Design review of a minibinder against Aneurinibacillus GntX

A phenylalanine just past the end of an N-terminal helix, followed by a proline-rich loop, distinguished this site on the DNA utilization protein GntX from Aneurinibacillus. The starting design was a 74-residue minibinder with three helices. All structures here were computed, and all binding outcomes were predictions drawn from those models rather than measurements.

Target, possibly one domain of the protein: MTLWQTARRFVLDVLFPPFPPCLYCGQEANEKSFAAGTAFVCQDCMSGFIRIEGPICSVCGRPWIQGEICRDCVRRTHQAFCQSRSAVTYNEKAKEWLARYKYRGDRVLAPVLAELLYEVWQREYASLSIDVIAYMPLHEDRLMERTFNQAEELARLLGERVRIPVCGLLVRTRATEKQSMKGRGDRLAALQHIFAPAAVARSFRRVLLVDDVYTTGSSMQAAAQVIRQQWSQAEVYGITWAR

Starting binder: MDLKNYHPDSPEFIFEVRIAARKFRKYVEENADSEESFFDLAFSSFGKMVDKFAPYMPGLSPESFLEYLEKHFH

Predicted starting complex, target first:
Amino acid sequence: MTLWQTARRFVLDVLFPPFPPCLYCGQEANEKSFAAGTAFVCQDCMSGFIRIEGPICSVCGRPWIQGEICRDCVRRTHQAFCQSRSAVTYNEKAKEWLARYKYRGDRVLAPVLAELLYEVWQREYASLSIDVIAYMPLHEDRLMERTFNQAEELARLLGERVRIPVCGLLVRTRATEKQSMKGRGDRLAALQHIFAPAAVARSFRRVLLVDDVYTTGSSMQAAAQVIRQQWSQAEVYGITWAR
Amino acid sequence: MDLKNYHPDSPEFIFEVRIAARKFRKYVEENADSEESFFDLAFSSFGKMVDKFAPYMPGLSPESFLEYLEKHFH
């Protein structure tokens, strides 16, 4: 680049600053970019997300057009949570973003994920008088590997956005590597006891439980059961980034 | 957008300034024929951008707008 081209760019950057780069790909953002606080993600990087906004199962929030409740939720004998809702489909785009967020420690993505959660909150939860936001706990071993709890970070960003207190209501029961190696049947039994209540001396009426991914709903169900056993008047609602 | 309802430090206001900056930048990039015309066009266009936001930012001058841009856009 010539000295003239450098001087020209400097003057332009001072007088007419560009949009910051897209948080994901580094290309310059613009007026069509997705904004999350001070972060921007360009239209191309956002284009692969499939927002879950159409007809859904009233219980688990999966896309569903064959009635009010999907087949999996009809077959569930007990339902500890009132409903769960998710921001985006767990497609290849969502998997890529979560992998970068979880394993590469790219926490600058958190505001974007949280803004997508906020869209769900506005649509589904703003009128429900949620009085506390909780999050799925991460086992100590996973916390050491990842250095942070993804669900907690997203819950805290959402709570700041909507001005609702965030509280750790659950802990993971300590599972040793030996317990995790007991086999498939022992794994299923362990899921029934993987959560315990934290020592919180408050009552709650409506709890919004945050997690990153909804798959079968088993973790949401187990967590909601523990919350309802400890805070018997509480209704538990779920919100996840992807499903 | 109705900018009179937003503080100049609000995200909504700053976003409109980013849009305007992008439009004026593009205009200068596309219409400067020489080194001499570039500086003339860049500074006159900046003045127009200052004029665009002056109704919403009491006492705005080119110098104070540069301070604003540095504060929010670095």

That phenylalanine, the target's Phe16, lay between binder helices 1 and 2. Helix 1 also ran along the target's loops, while helix 2 covered its N-terminal helix. Each step mutated the baseline, meaning the best design so far, and only predicted improvements were carried forward.

Step 1. R18Y and R22K vs. the baseline: predicted to be equivalent. In binder helix 1, Tyr18 kept the arginine's contacts with the target's Phe19, Pro20 and Phe40 and added Pro18. Lys22 kept a salt bridge to the target's Glu31 but lost the one to Glu28. Gains and losses may have offset each other.

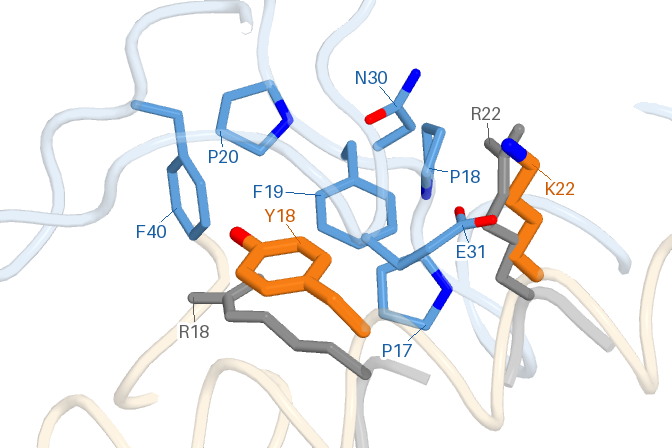
R18Y and R22K near the target's Pro18, Phe19, Glu31 and Phe40, with old side chains gray, new ones orange and target residues blue. Here and below, any dashes link polar atoms that lie close in one sampled model; the text goes by what most predictions agree on, which may be fewer bonds.

Step 2. Applied to the baseline, H72N and F73M were binding-neutral in the model. Neither residue at binder position 72 held a steady contact. In the tail, Met73 rested against the target's Pro17 as phenylalanine had, suggesting that this contact needed no aromatic ring.

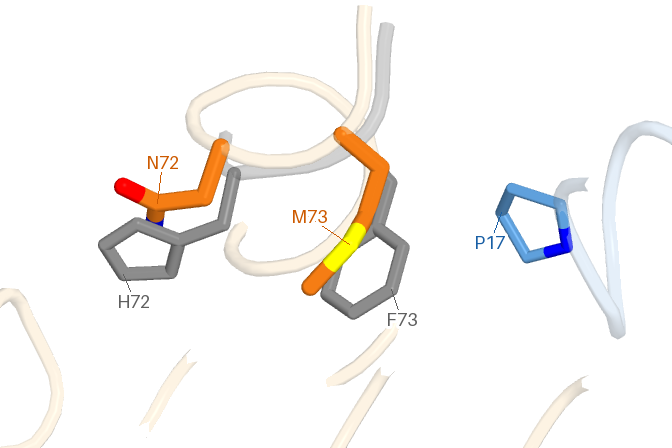
F73M and H72N with the target's Pro17.

Step 3. The R18N, I19M, F39Y and F46L variant was predicted to engage the target far less strongly than the baseline did. The binder's short, polar Asn18 reached only the target's Phe40, and Met19 lost hold of Glu31. In helix 2, Tyr39 stayed against the target's Trp4, but Leu46 only grazed Leu15 and Phe16. Thinner hydrophobic coverage was a plausible cause, though no single mutation could be blamed.

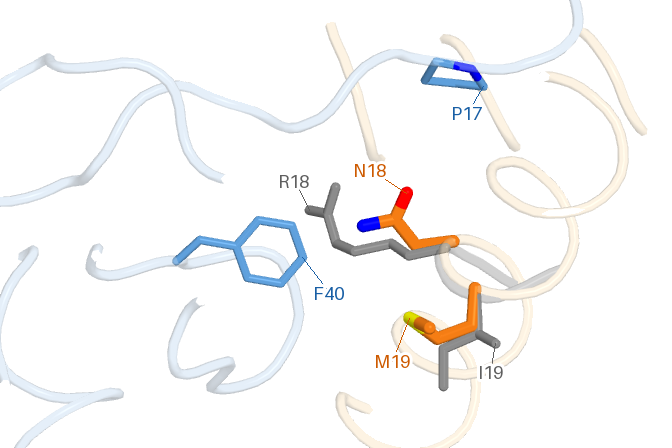
R18N and I19M near the target's Pro17 and Phe40, with the old binder laid onto the new pose.

Step 4. E29D and S45D on the binder: predicted binding flat vs. the baseline. Asp29, in helix 1, kept its backbone hydrogen bond to the target's Arg8 and added a salt bridge to it. Asp45, in helix 2, nearly lost the serine's contact with the target's Phe16, a nonpolar partner that offers a carboxylate little.

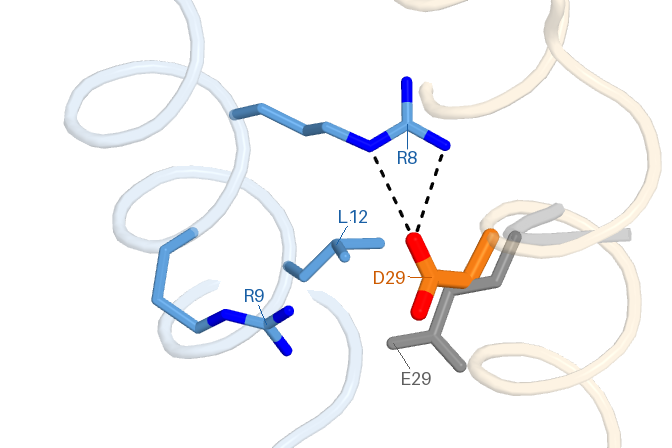
E29D with the target's Arg8, Arg9 and Leu12.

Step 5. The model suggested that V28I and E35K did not affect recognition of the target. The binder's Ile28 met the target's Leu12 and Phe16 just as valine had. Lys35 lay against the target's Trp4 despite the charge reversal, so that contact probably did not depend on charge.

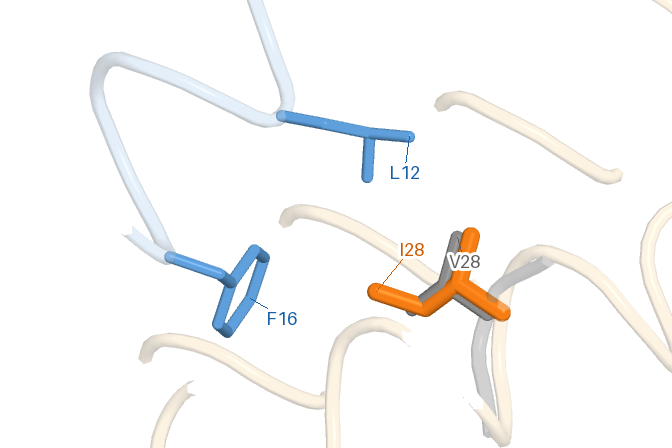
V28I with the target's Leu12 and Phe16.

Step 6. The predicted outcome for F24L and E29L, compared with the baseline, was a wash. In binder helix 1, Leu24 maintained contact with the target's Phe16. Leu29 stayed against the target's Leu12 without the hydrogen bond to Arg8. Together with step 4, this suggested that bonding to Arg8 contributed little.

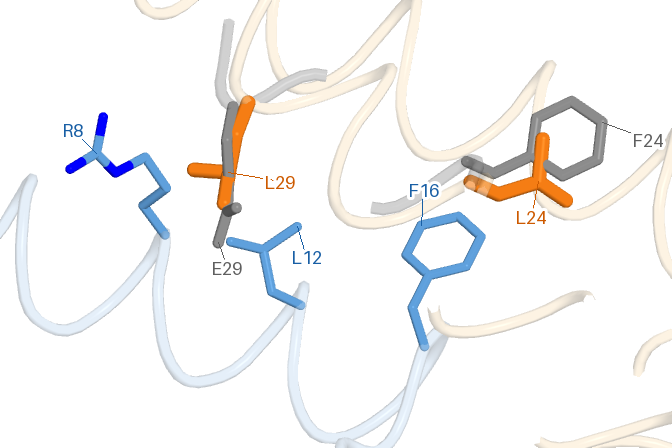
E29L and F24L with the target's Arg8, Leu12 and Phe16.

Step 7. E35A and L66V vs. the baseline: equivalent in the prediction. Even alanine at binder position 35 touched the target's Trp4. In helix 3, Val66 only brushed the target's Val14 and Leu15, as leucine had, so shortening it gave up little.

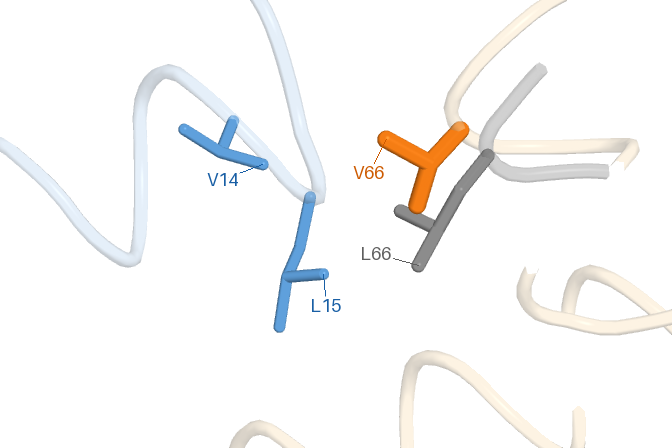
L66V with the target's Val14 and Leu15.

Step 8. Applied to the baseline, E35K and F39W were predicted to be binding-neutral. The binder's Lys35 again met the target's Trp4, while the bulkier Trp39 moved from Trp4 to Val11. Trading one hydrophobic partner for another apparently cost nothing, and the starting design remained the baseline.

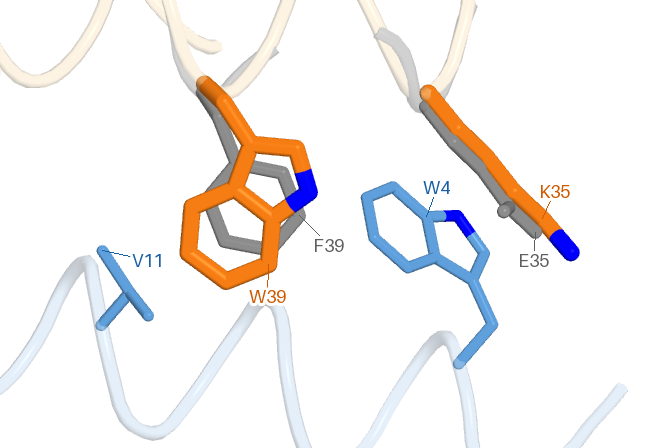
F39W and E35K with the target's Trp4 and Val11.

Step 9. The I19L, R25Y, F39H and F46L variant engaged the target less strongly than the baseline in the model. The binder's Arg25 had formed a salt bridge with the target's Asp13 and hydrogen bonds to the backbone of Leu12 and Phe16. Of these polar links, Tyr25 offered only a hydrogen bond to Asp13. Leu19 added the target's Phe19, but His39 had no steady partner and Leu46 again scarcely reached Leu15 and Phe16. Neighboring binder residues also lost contacts, suggesting a generally looser fit.

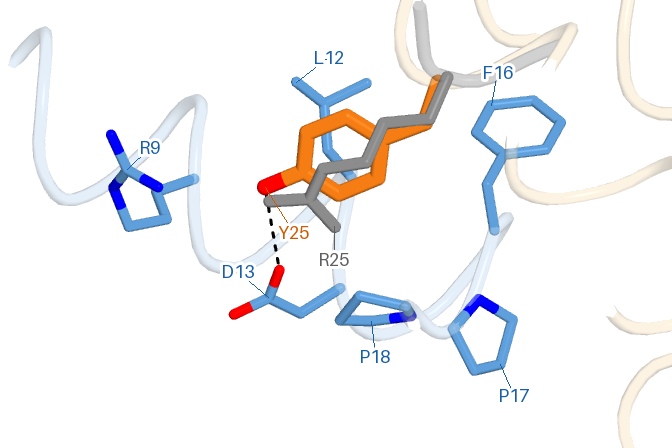
R25Y with the target's Leu12, Asp13 and Phe16.

Step 10. F15K and R18Y on the binder: predicted binding up vs. the baseline. Phe15 in helix 1 had lain against the target's Phe19, Glu31 and Phe40. Lys15 still touched the latter two and donated hydrogen bonds to the backbone of Glu31 and Ser33, which a phenyl ring cannot do. Tyr18 spread across the target's Pro17 through Pro20 and Phe40, and the binder's Pro11 gained contacts at Ala35, Gly37 and Arg161. R18Y had brought no gain alongside R22K, so lysine seemed the likelier contributor, although it was not tested alone. Both mutations entered the baseline.

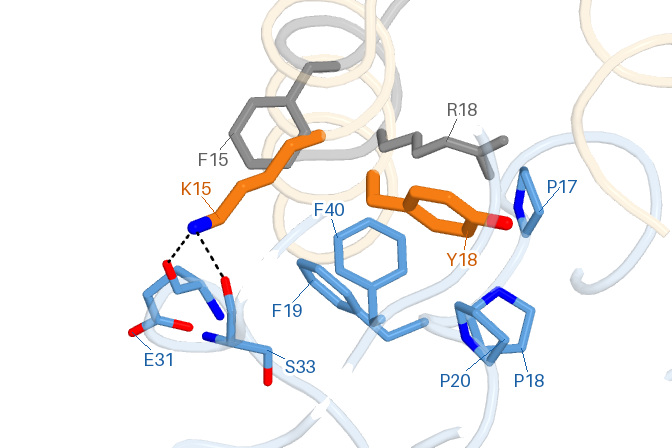
F15K and R18Y with the target's Pro17 through Pro20, Glu31, Ser33 and Phe40.

Step 11. The model suggested that I14V and L66I left recognition of the target unchanged. The binder's Val14 lost a faint contact with the target's Gly37 and Thr38, and Ile66 only skimmed Leu15. Both positions appeared too peripheral for such conservative changes to matter.

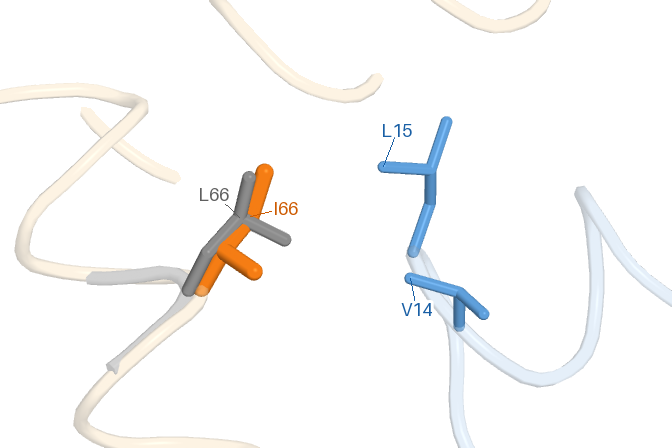
L66I with the target's Val14 and Leu15.

Step 12. The predicted outcome for E12A and R22K, relative to the baseline, was a gain. The binder's Glu12 had bridged to the target's Arg161 while sitting near the like-charged Glu115, and alanine removed both interactions. Lys22 preserved the arginine's contacts with the target's Phe19 and Glu31. Relief of repulsion was possible, but the contacts did not clearly explain the result. Both mutations were carried forward.

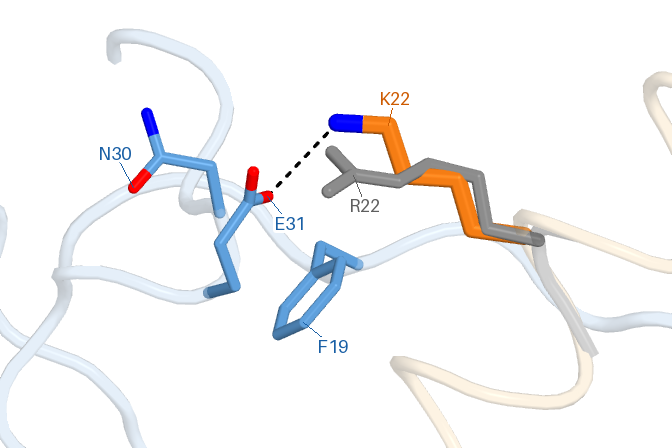
R22K with the target's Phe19, Asn30 and Glu31.

Step 13. Y18R and H72Y vs. the baseline: computed to be equivalent. The binder's Arg18 gave up the target's Pro17 but covered the rest of the patch and hydrogen-bonded to the backbone of Pro18. Tyr72, in helix 3, settled against the target's Thr38. Either a long or a broad side chain seemed to serve at position 18, and the baseline kept tyrosine.

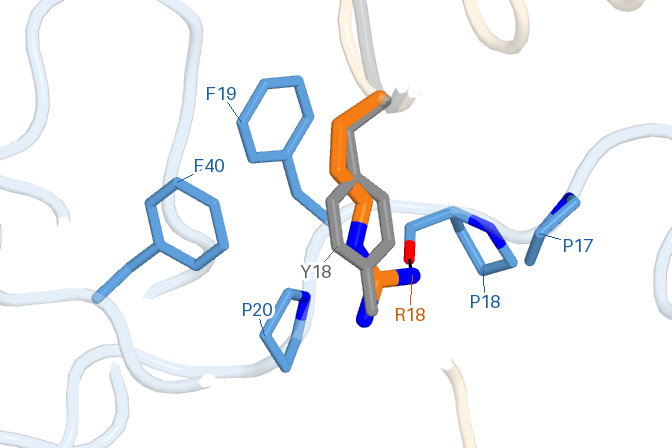
Y18R with the target's Pro17 through Pro20 and Phe40.

Step 14. Applied to the baseline, K15R, A21Q, R25Y and E29Y strongly disfavored predicted binding. In binder helix 1, Arg15 retained the lysine's hydrogen bonds, and Gln21 added one to the backbone of the target's Pro17. Tyr25, however, lost all of the arginine's polar links, and Tyr29 left the target's Leu12 and touched only Arg8. As in step 9, R25Y coincided with the binder's Val28 losing the target's Phe16. That made it a suspect, though crowding by Gln21 could also have contributed.

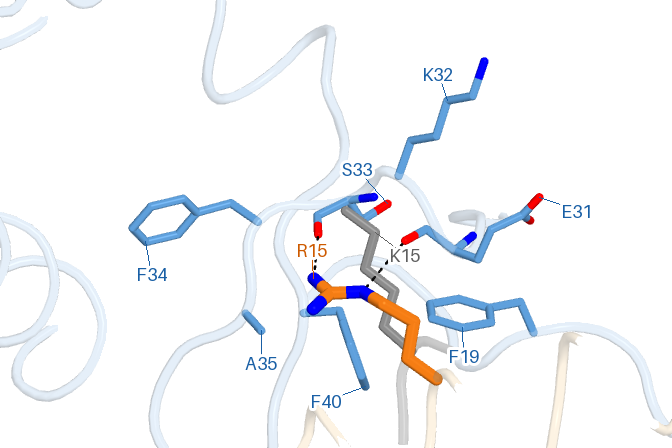
K15R with the target's Glu31, Ser33, Ala35 and Phe40.

Step 15. The A12E, F24Y, L69Y and F73L variant was predicted to engage the target more strongly than the baseline did. In helix 3, the binder's Leu69 had touched only the target's Pro17. Tyr69 also reached Leu15 and hydrogen-bonded to its backbone, a natural pairing for a hydroxyl at a helix end. Tyr24 stayed against the target's Phe16, Leu73 nearly lost Pro17, and Glu12 regained its mixed surroundings of Arg161 and Glu115. Tyr69 offered the clearest explanation, but was not isolated. All four mutations entered the baseline, so an improvement had not required alanine at position 12.

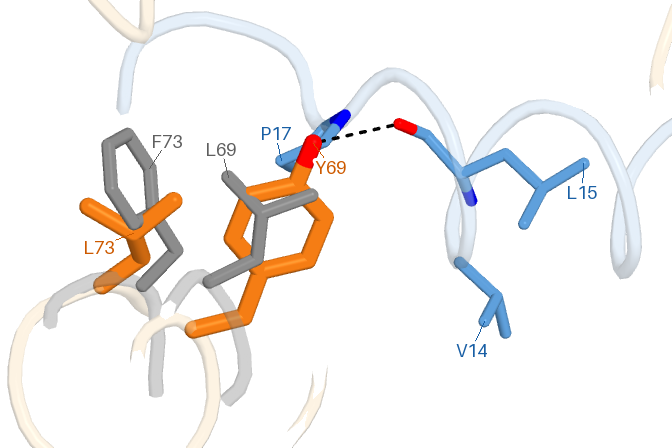
L69Y and F73L with the target's Val14, Leu15 and Pro17.

Step 16. Y18F, I19M, A42V and F46M on the binder: predicted binding sharply down vs. the baseline. Phe18 held the target's Phe19 and Pro20 but lost Pro17, Pro18 and Phe40. Met19 and Met46 kept their predecessors' partners. In helix 2, Val42 pressed against the target's Val11 and Phe16, while the binder's Val28 and Phe39 lost those same residues. The added bulk may have disturbed a close fit, though its effect could not be separated from the others.

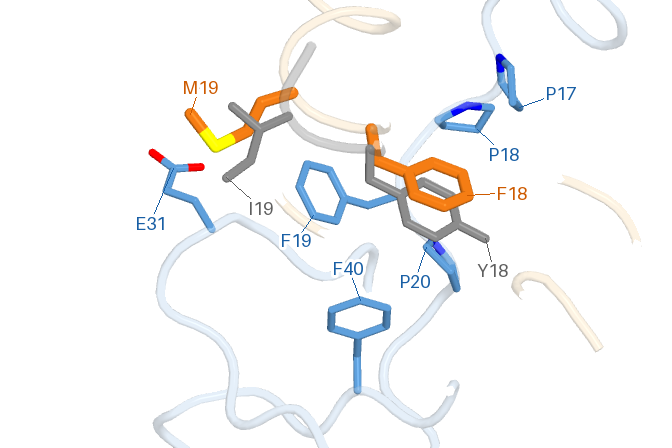
Y18F and I19M with the target's Pro17 through Pro20, Glu31 and Phe40.

Step 17. The model suggested that E12D and H72Y did not affect recognition of the target. The binder's Asp12 reproduced both the attraction to the target's Arg161 and the proximity to Glu115, and Tyr72 only grazed Thr38. A new salt bridge from the binder's Asp9 to the target's Arg163 brought no evident benefit.

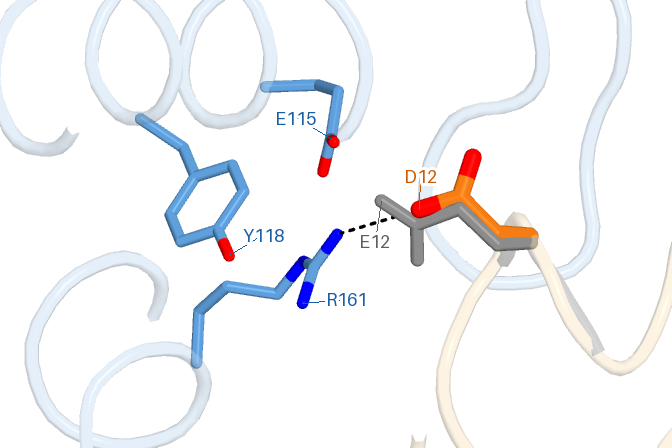
E12D with the target's Glu115, Tyr118 and Arg161.

Step 18. The predicted outcome for P11A, I19M, F38P and F39L, compared with the baseline, was a large loss. The binder's Ala11 kept the target's Ala35 but lost Ala36, Gly37 and Arg161. Phe38 had spanned the target's Trp4, Arg8, Val11 and Leu12, whereas proline hardly reached Arg8 and may also have distorted helix 2. Met19 and Leu39 remained in contact. The losses at binder positions 11 and 38 were the likeliest causes.

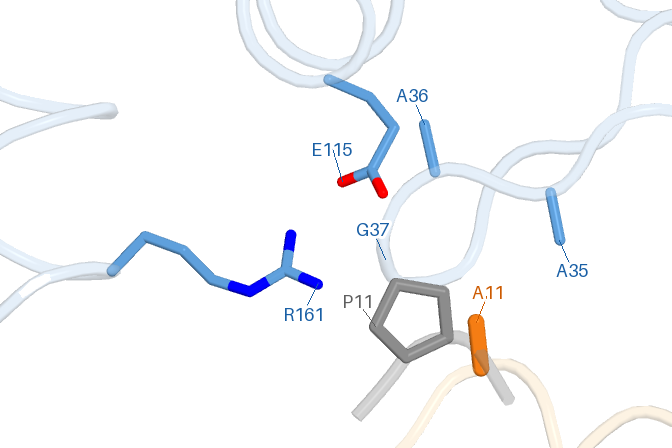
P11A with the target's Ala35, Ala36, Gly37 and Arg161.

The best design was the one from step 15, which differed from the start by F15K, R18Y, R22K, F24Y, L69Y and F73L. It was predicted to bind far better than the starting design, and its interface was modeled with confidence.

Final binder: MDLKNYHPDSPEFIKEVYIAAKKYRKYVEENADSEESFFDLAFSSFGKMVDKFAPYMPGLSPESFLEYYEKHLH

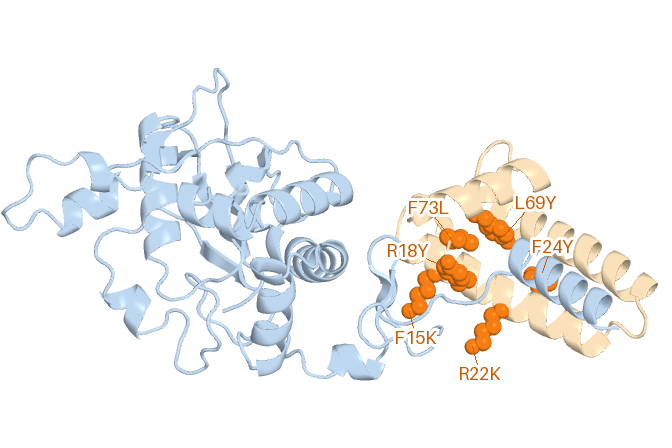
The final complex, with the target pale blue, the binder pale orange and side chains that differ from the start as orange spheres.

Overall, the predictions favored a close, largely hydrophobic fit around the target's Leu12, Leu15 and Phe16. The binder supplied it through small residues at 21 and 42, hydrophobic or aromatic ones at 24 and 28, and Phe46 and Met49, with Phe38 and Phe39 extending coverage toward the target's Trp4. Along the loops, the favored binder residues were Pro11, Ile19, and tyrosine or arginine at 18. The favored polar groups reached the target's backbone: Lys15 at Glu31 and Ser33, Tyr69 at Leu15, and Arg25 at Leu12 and Phe16, with a salt bridge to Asp13 as well. Binder position 22 accepted either lysine or arginine opposite the target's Glu31.

Binder positions 12, 29, 35, 66, 72 and 73 tolerated varied side chains, and extra peripheral salt bridges showed no clear predicted benefit. The predictions argued against replacing the binder's Arg25 or Phe46, putting proline at 38, shortening 11 or 18, and enlarging 21 or 42. Methionine at 19 also appeared only in much weaker designs, despite usually keeping its contacts. All of these cautions came from combined mutations, so each remained an inference.